Mutations in a minibinder designed against a DUF86 domain-containing protein

The starting design was a 74-residue minibinder that laid two helices against a largely helical surface of a DUF86 domain-containing protein from Actinomycetes. All structures and binding effects described here were predicted by a model, and none is an experimental finding.

Target sequence: MVDETRVSRLLLALSEELGFLAEEAAAPVARQQDRAVRRGVKYALATAVEACVDIAHHVCASEGWGPLNNNAHSMLVLSRHGVLSADLAGRMSRAVGFRNVLVHEYIEVDEELVTARLADHGDLHEFAAAVAEFVTRSAER

Starting design: MIEILLKFLRRLRELRSSGYSSEEISEFIDKYFDILQRAFASDDGDEDAVSDKFEDIYDEARRKRSSKNRKRRR

Predicted structure:
Amino acid sequence: MVDETRVSRLLLALSEELGFLAEEAAAPVARQQDRAVRRGVKYALATAVEACVDIAHHVCASEGWGPLNNNAHSMLVLSRHGVLSADLAGRMSRAVGFRNVLVHEYIEVDEELVTARLADHGDLHEFAAAVAEFVTRSAER
Amino acid sequence: MIEILLKFLRRLRELRSSGYSSEEISEFIDKYFDILQRAFASDDGDEDAVSDKFEDIYDEARRKRSSKNRKRRR
Repeated sequence: MVDETRVSRLLLALSEELGFLAEEAAAPVARQQDRAVRRGVKYALATAVEACVDIAHHVCASEGWGPLNNNAHSMLVLSRHGVLSADLAGRMSRAVGFRNVLVHEYIEVDEELVTARLADHGDLHEFAAAVAEFVTRSAER
Repeated sequence: MIEILLKFLRRLRELRSSGYSSEEISEFIDKYFDILQRAFASDDGDEDAVSDKFEDIYDEARRKRSSKNRKRRR
């Protein structure tokens, strides 16, 4: 059974990072190019995806949908069980890949990709909505 | 903030048990997350204000459904 308190804490953590990203995406280009801001954006992107992975792992564990091969695989498992559409699961799997680059090649990441993800992080919004909907359905056995 | 999110999940269950369509539920979820993210992006997103906005959205959804049901009988 899904722990709603844990899911809620993770959704709040995700929403906090999305609020930061939304604010910085609306900022003037000069601010977006600031070195400290860009580091904060990279951190927020990585942290947001980590929250999504944590949610995916918790849901899979609570429902008995294992074993999971890796973090990206957890998104495909959610799709298999109807939590995510196949399209969203694919986009989330790629977001996990991007997060892996951010944590391993933090200084040498493709800055154009960072800019693109700052401008478009709709997959993370869609993930949050899909989880909220699923949790309300799964409360019934 | 955690209590507000837990209440949101309860409100979703109430709407679902009342027969709201998947589209109506998705619309409500989208409005909720928009409010939450704006609260995190701004300096004036206190917990009571966020809670009030969430309840306004919930009440509005129920009001629209009630009015729609009366029209069906006419």

The binder's first helix placed Leu5 against target Ser8, Leu11 and Leu12, and its own Leu12 against target Ala132 and Thr136. Binder Arg13 formed a salt bridge with target Glu4, and binder Arg16 a hydrogen bond with target Thr136. From the second helix, Phe33 rested on target Leu11, Ala128, Ala129 and Ala132, while Leu36, Gln37 and Phe40 covered the target between Leu12 and Leu18. Every mutation below was made in the binder, on the current lead, which at first was the starting design.

Variant 1 carried p.Leu12Tyr, and predicted affinity fell sharply. The leucine had lain against target Ala132 and Thr136, whereas the tyrosine variant could not be placed reliably on the target. A long, rigid ring with a polar tip may fit poorly where a smaller aliphatic side chain met the helix. The starting design was retained.

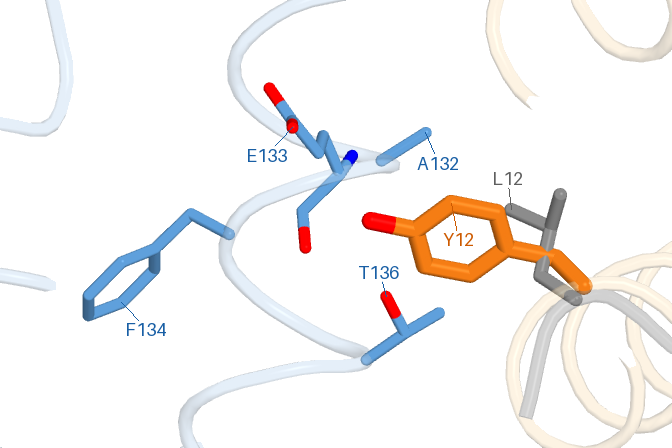
Binder p.Leu12Tyr near target Ala132, Glu133 and Thr136, with the old side chain gray, the new one orange and target residues blue. These views use one predicted model apiece and draw its polar contacts as dashes; the text counts only contacts that most of the models share.

Variant 2 combined p.Arg16Tyr with p.Phe40Leu and was inferior by the score. Tyr16 exchanged the arginine's hydrogen bond to target Thr136 for one to Glu133, and lay against Thr136 and Arg137. Leu40 still reached target Ser15 and Glu16 but no longer Leu12. Elsewhere, binder Arg13 and Phe33 lost contact with target Thr136 and Ala132, respectively. The cost could not be divided between the mutations, and neither was kept.

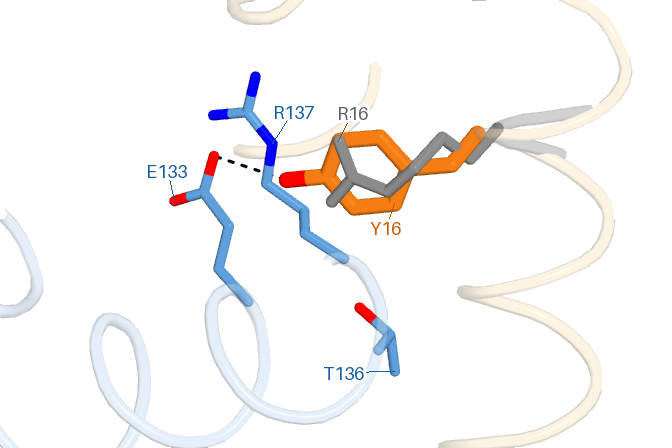
Binder p.Arg16Tyr beside target Glu133, Thr136 and Arg137.

Variant 3 introduced p.Leu9Phe, and the modelled interaction got stronger. The leucine had only grazed the target, but the phenylalanine settled against target Glu4, Leu11, Ala132, Val135 and Thr136, spanning helices from both ends of the target chain. The larger ring probably filled a mostly nonpolar hollow that leucine left partly empty. Although binder Leu12 lost its contact with target Ala132, this variant became the current lead.

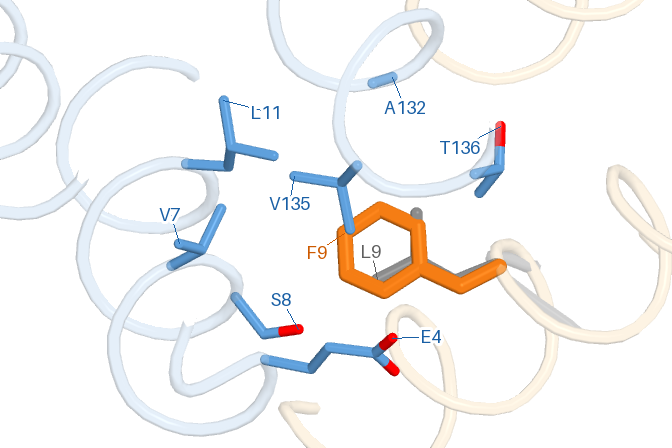
Binder p.Leu9Phe among target Glu4, Leu11, Ala132, Val135 and Thr136.

Variant 4 paired p.Leu5Tyr with p.Phe40His, and predicted affinity was much lower. In the current lead, binder Leu5 and Phe40 both touched target Leu12, with the former also on Ser8 and the latter on Ser15 and Glu16. The variant had no dependable binding position. Both mutations brought polar atoms to a hydrophobic contact, a plausible cost, though either could have been responsible. The pair was discarded.

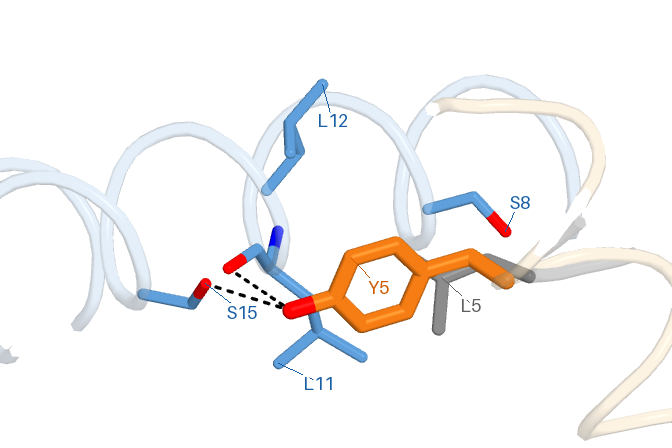
Binder p.Leu5Tyr near target Ser8, Leu11, Leu12 and Ser15.

Variant 5 made the substitution p.Arg13Lys, which was computed to be strongly unfavorable. The arginine had combined a salt bridge to target Glu4 with a hydrogen bond to the Val135 backbone and contact with Thr136. With lysine, the arrangement of the complex was uncertain. Lysine keeps the charge but lacks the broad guanidinium group that can engage several partners, which may have mattered in this particular design. Arg13 stayed.

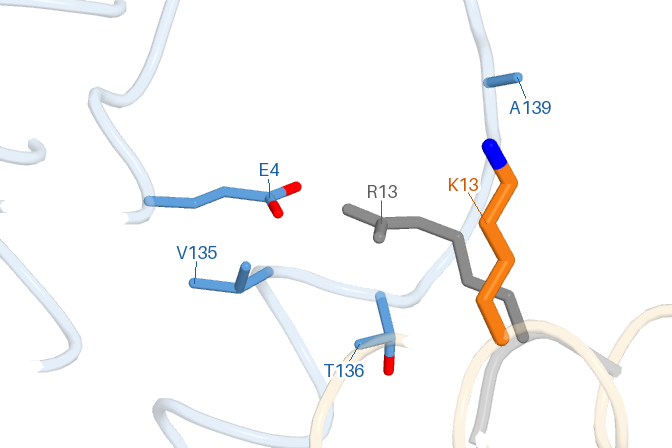
Binder p.Arg13Lys near target Glu4, Val135, Thr136 and Ala139.

In variant 6, the mutation was p.Arg16Met, and the modelled interaction became far weaker. In the current lead, Arg16 formed a salt bridge with target Glu133, hydrogen-bonded to Thr136 and its backbone, and leaned on Arg137. No convincing complex emerged with methionine, which is long and flexible but lacks the charge and hydrogen-bond donors that this polar patch seemed to favor. The mutation was dropped.

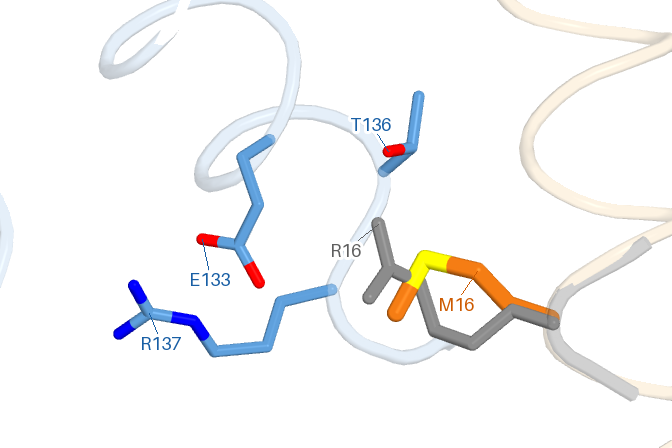
Binder p.Arg16Met beside target Glu133, Thr136 and Arg137.

Variant 7 carried p.Arg13Phe and was markedly inferior by the score. Its position on the target was unresolved. Phenylalanine can reproduce neither the salt bridge to target Glu4 nor the hydrogen bond to the Val135 backbone, and its nonpolar bulk was apparently no substitute. The current lead was unchanged.

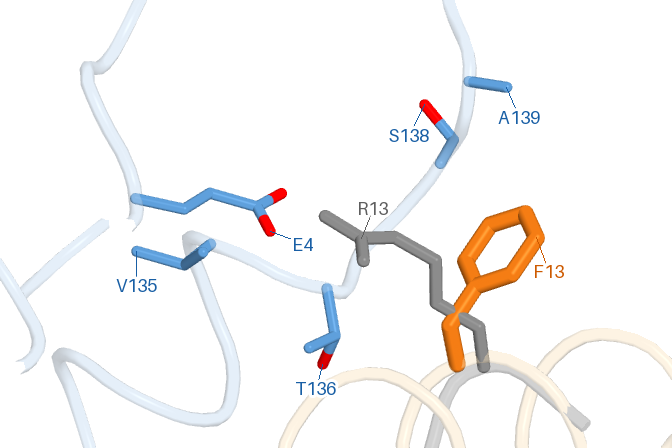
Binder p.Arg13Phe near target Glu4, Val135, Thr136 and Ala139.

Variant 8 brought together p.Phe9Leu, p.Arg16Ile and p.Phe33Leu, and predicted affinity fell steeply. No reliable placement was obtained. The mutations shrank both rings that met target Leu11 and Ala132, and removed the polar links from binder position 16 to target Glu133 and Thr136. Variants 3 and 6 had already favored Phe9 and Arg16, so the result said little about Phe33 itself. None was carried forward.

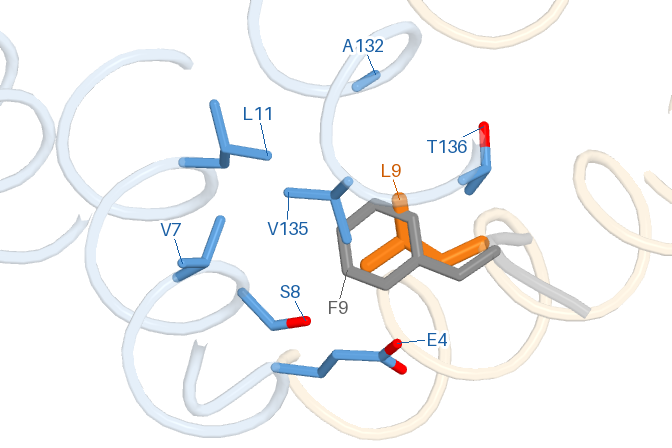
Binder p.Phe9Leu among target Glu4, Leu11, Ala132, Val135 and Thr136.

Variant 9 contained p.Met1Glu, p.Phe9Tyr and p.Ile29Glu, a combination computed to be highly unfavorable. It lacked a well-defined binding position. Binder Met1 had touched target Leu12, and binder Ile29 had touched target Ala129 and Glu133, so the glutamates may have put negative charge beside a hydrophobic residue and an acidic one. Tyr9 also added a hydroxyl to a ring in mostly nonpolar surroundings. These possibilities were not separated, and the set was rejected.

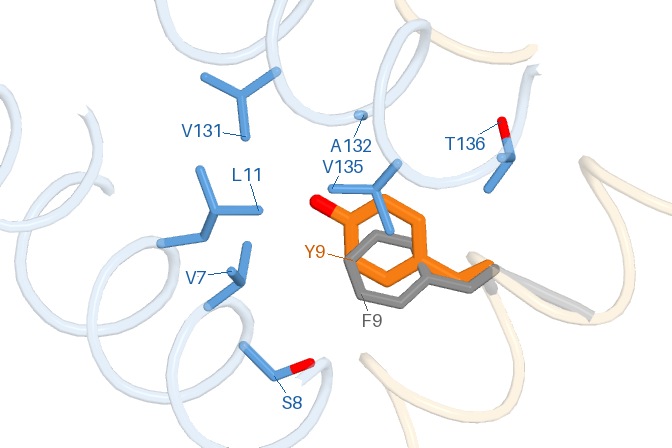
Binder p.Phe9Tyr near target Leu11, Ala132, Val135 and Thr136.

Variant 10 combined p.Asp30Tyr with p.Phe40Leu, and predicted affinity rose. Asp30 had scarcely reached target Ala129, whereas Tyr30 rested against it. Leu40 kept the phenylalanine's contacts with target Leu12, Ser15 and Glu16. Binder Leu12 regained target Ala132, while binder Arg16 lost its salt bridge to target Glu133 and binder Leu36 left target Leu12. Replacing a carboxylate with a ring near an alanine was a plausible source of the gain, but neither mutation was tested alone. Both entered the current lead.

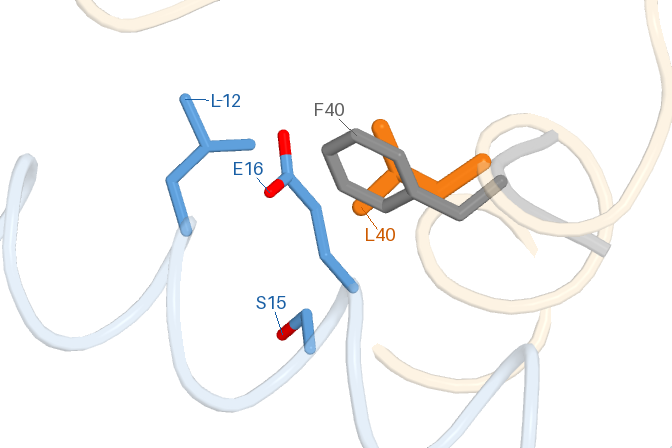
Binder p.Phe40Leu against target Leu12, Ser15 and Glu16.

Variant 11 paired p.Leu12Ile with p.Ile29Phe, and the modelled interaction got much weaker. The binder adopted a different pose. Position 12 moved from target Ala132 and Thr136 to His125, and position 29 moved from target Ala129 and Glu133 to Leu18, Gly19, Ala22 and His125. Altered branching at one site or added bulk at the other may have spoiled the original fit. Neither mutation was retained.

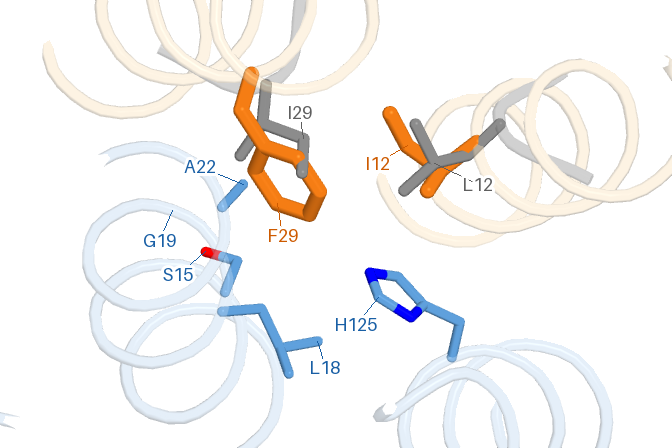
Binder p.Ile29Phe and p.Leu12Ile with target Leu18, Gly19, Ala22 and His125.

Variant 12 introduced p.Arg16Asn, and predicted affinity was lower. The arginine's hydrogen bond to target Thr136 gave way to one between the asparagine and target Glu140, and binder Phe9 also lost contact with Thr136. As with tyrosine in variant 2, a hydrogen bond to another partner did not appear to replace what the long, charged arginine supplied. Arg16 was kept.

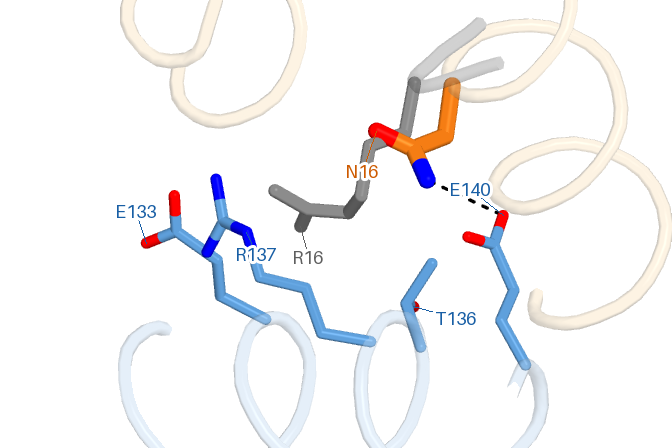
Binder p.Arg16Asn near target Glu133, Thr136, Arg137 and Glu140.

Variant 13 carried p.Phe9Asp, p.Arg13Met and p.Gln37Met, and it was far inferior by the score. The model could not settle on a complex. Asp9 substituted a small acid for the ring that had lain against target Glu4, Leu11 and Val135, and Met13 removed the charge that paired with Glu4. Met37 replaced a glutamine that had hydrogen-bonded to target His125. Any of these could have contributed, and all were discarded.

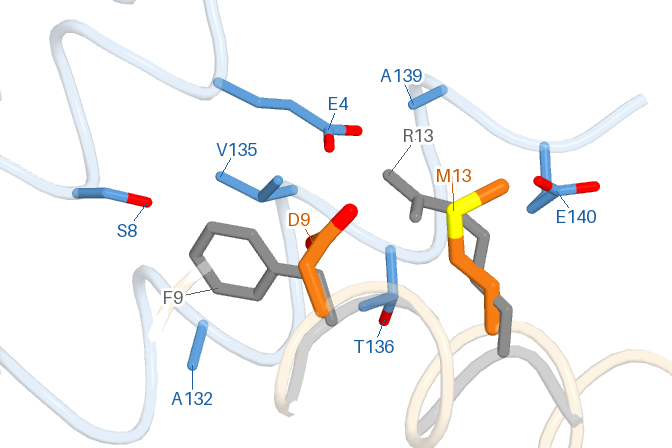
Binder p.Phe9Asp and p.Arg13Met near target Glu4, Ala132, Val135 and Thr136.

Variant 14 combined p.Leu6Phe with p.Leu36Ser, and predicted affinity dropped greatly. Binder Leu6 had touched target Glu4 and binder Leu36 target Ser15, but the variant had no trustworthy pose. Those modest contacts did not readily explain so large an effect. Crowding by the ring or loss of helix support with serine was possible. Both leucines remained.

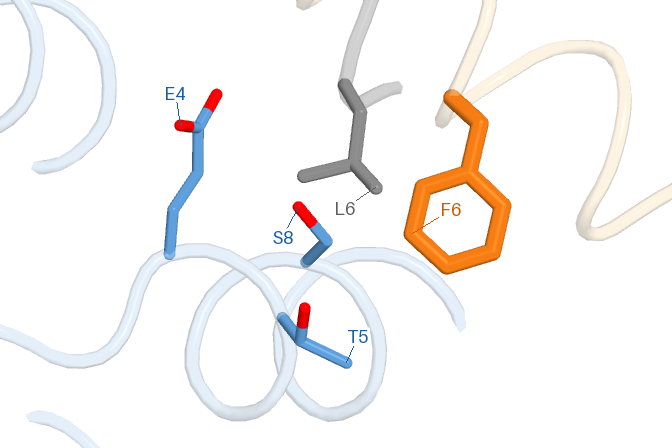
Binder p.Leu6Phe near target Glu4, Thr5 and Ser8.

Variant 15 contained p.Leu5Met, p.Phe8Leu and p.Ser26Lys, which together were computed to be favorable. Met5 kept the leucine's contacts with target Ser8 and Leu12 and also reached Leu11, perhaps through its longer, flexible chain. Leu8 gave up the phenylalanine's contact with target Ala132. Lys26 lay against target Glu133, where serine had made no persistent contact, bringing positive charge near the acid. Binder Arg16 recovered its salt bridge to that glutamate, binder Ser22 hydrogen-bonded to it, and binder Tyr30 reached target Glu126. Meanwhile, binder Phe9 lost target Leu11 and Thr136, and binder Leu12 lost target Ala132. No single mutation could be credited, and all three passed into the current lead.

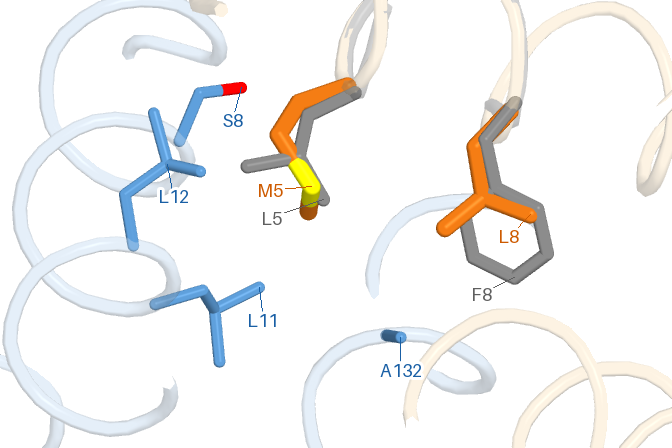
Binder p.Leu5Met and p.Phe8Leu with target Ser8, Leu11, Leu12 and Ala132.

Variant 16 paired p.Ser17Lys with p.Gln37Val, and the modelled interaction got weaker. Neither residue at position 17 engaged the target consistently, and Val37 touched target Ser15 and Leu18 as the glutamine had. The differences lay elsewhere. Binder Arg13 lost the target's Val135 backbone and Thr136, and binder Phe33 lost target Ala132, while binder Leu12 and Arg16 gained target Ala132 and Glu140, respectively. Contacts at the mutated sites did not explain the decline, and the pair was dropped.

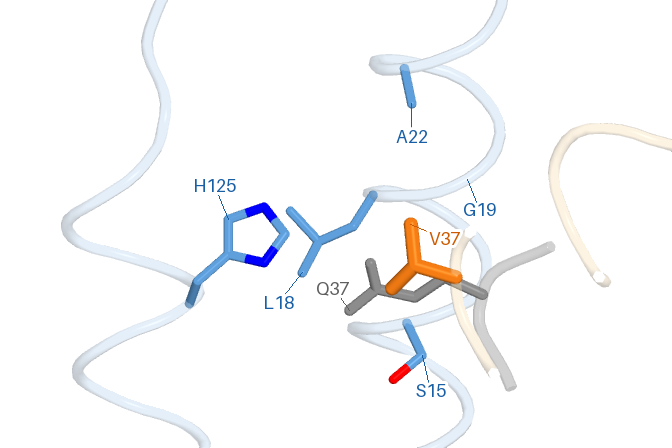
Binder p.Gln37Val near target Ser15, Leu18 and His125.

Variant 17 carried p.Ile4Pro, p.Arg13Lys and p.Gln37Val, and predicted affinity was essentially unchanged. Position 4 stayed clear of the interface, and Val37 again met target Ser15 and Leu18. Lys13 preserved the salt bridge to target Glu4 and contacts with Thr136 and Ala139, but not the hydrogen bond to the Val135 backbone. Binder Phe33 lost target Ala132. The contrast with variant 5 suggested that tolerance of lysine depended on the rest of the binder. The current lead stood.

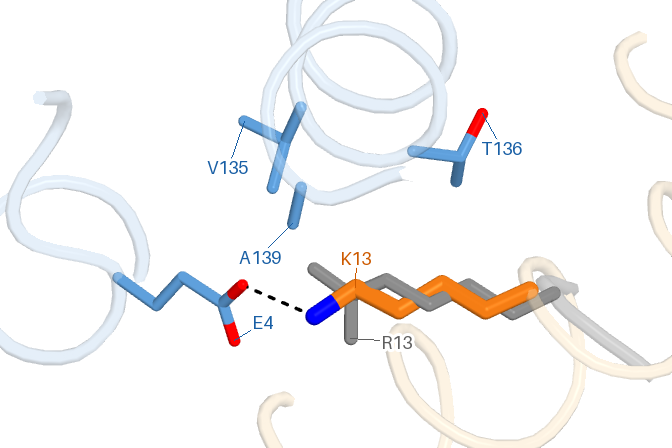
Binder p.Arg13Lys beside target Glu4, Val135, Thr136 and Ala139.

The best design overall was variant 15, which carried p.Leu5Met, p.Phe8Leu, p.Leu9Phe, p.Ser26Lys, p.Asp30Tyr and p.Phe40Leu. It was far superior to the starting design by the score, and its interface was predicted with confidence.

Final design: MIEIMLKLFRRLRELRSSGYSSEEIKEFIYKYFDILQRALASDDGDEDAVSDKFEDIYDEARRKRSSKNRKRRR

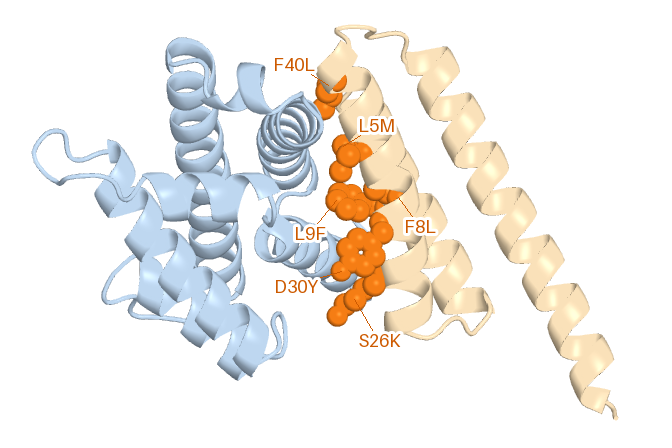
The whole final complex, with the target pale blue, the binder pale orange and side chains that differ from the start shown as orange spheres.

Overall, the predictions favored a hydrophobic center flanked by positive charges. Phenylalanine at binder position 9, against target Glu4, Ala132 and Val135, was the only gain traced to a single mutation. Around it, the preferred design used Met5 on target Leu11 and Leu12, and its own Leu12, Ile29, Tyr30 and Phe33 along the target helix from His125 to Thr136. Binder Leu36 and Leu40 covered the area around target Ser15. The merits of Met5, Tyr30 and Leu40 were seen only in combinations.

At the edges, the predictions favored a positive residue at binder position 13 facing target Glu4, with arginine more dependable than lysine, and arginine at position 16 for target Glu133 and Thr136. Binder Lys26 and Ser22 also met Glu133 in the preferred design. They argued against uncharged replacements at positions 13 and 16 and against tyrosine at binder position 12. Less certainly, because those mutations came in groups, they discouraged polar or acidic side chains at the hydrophobic contacts and extra bulk at positions 6 and 29.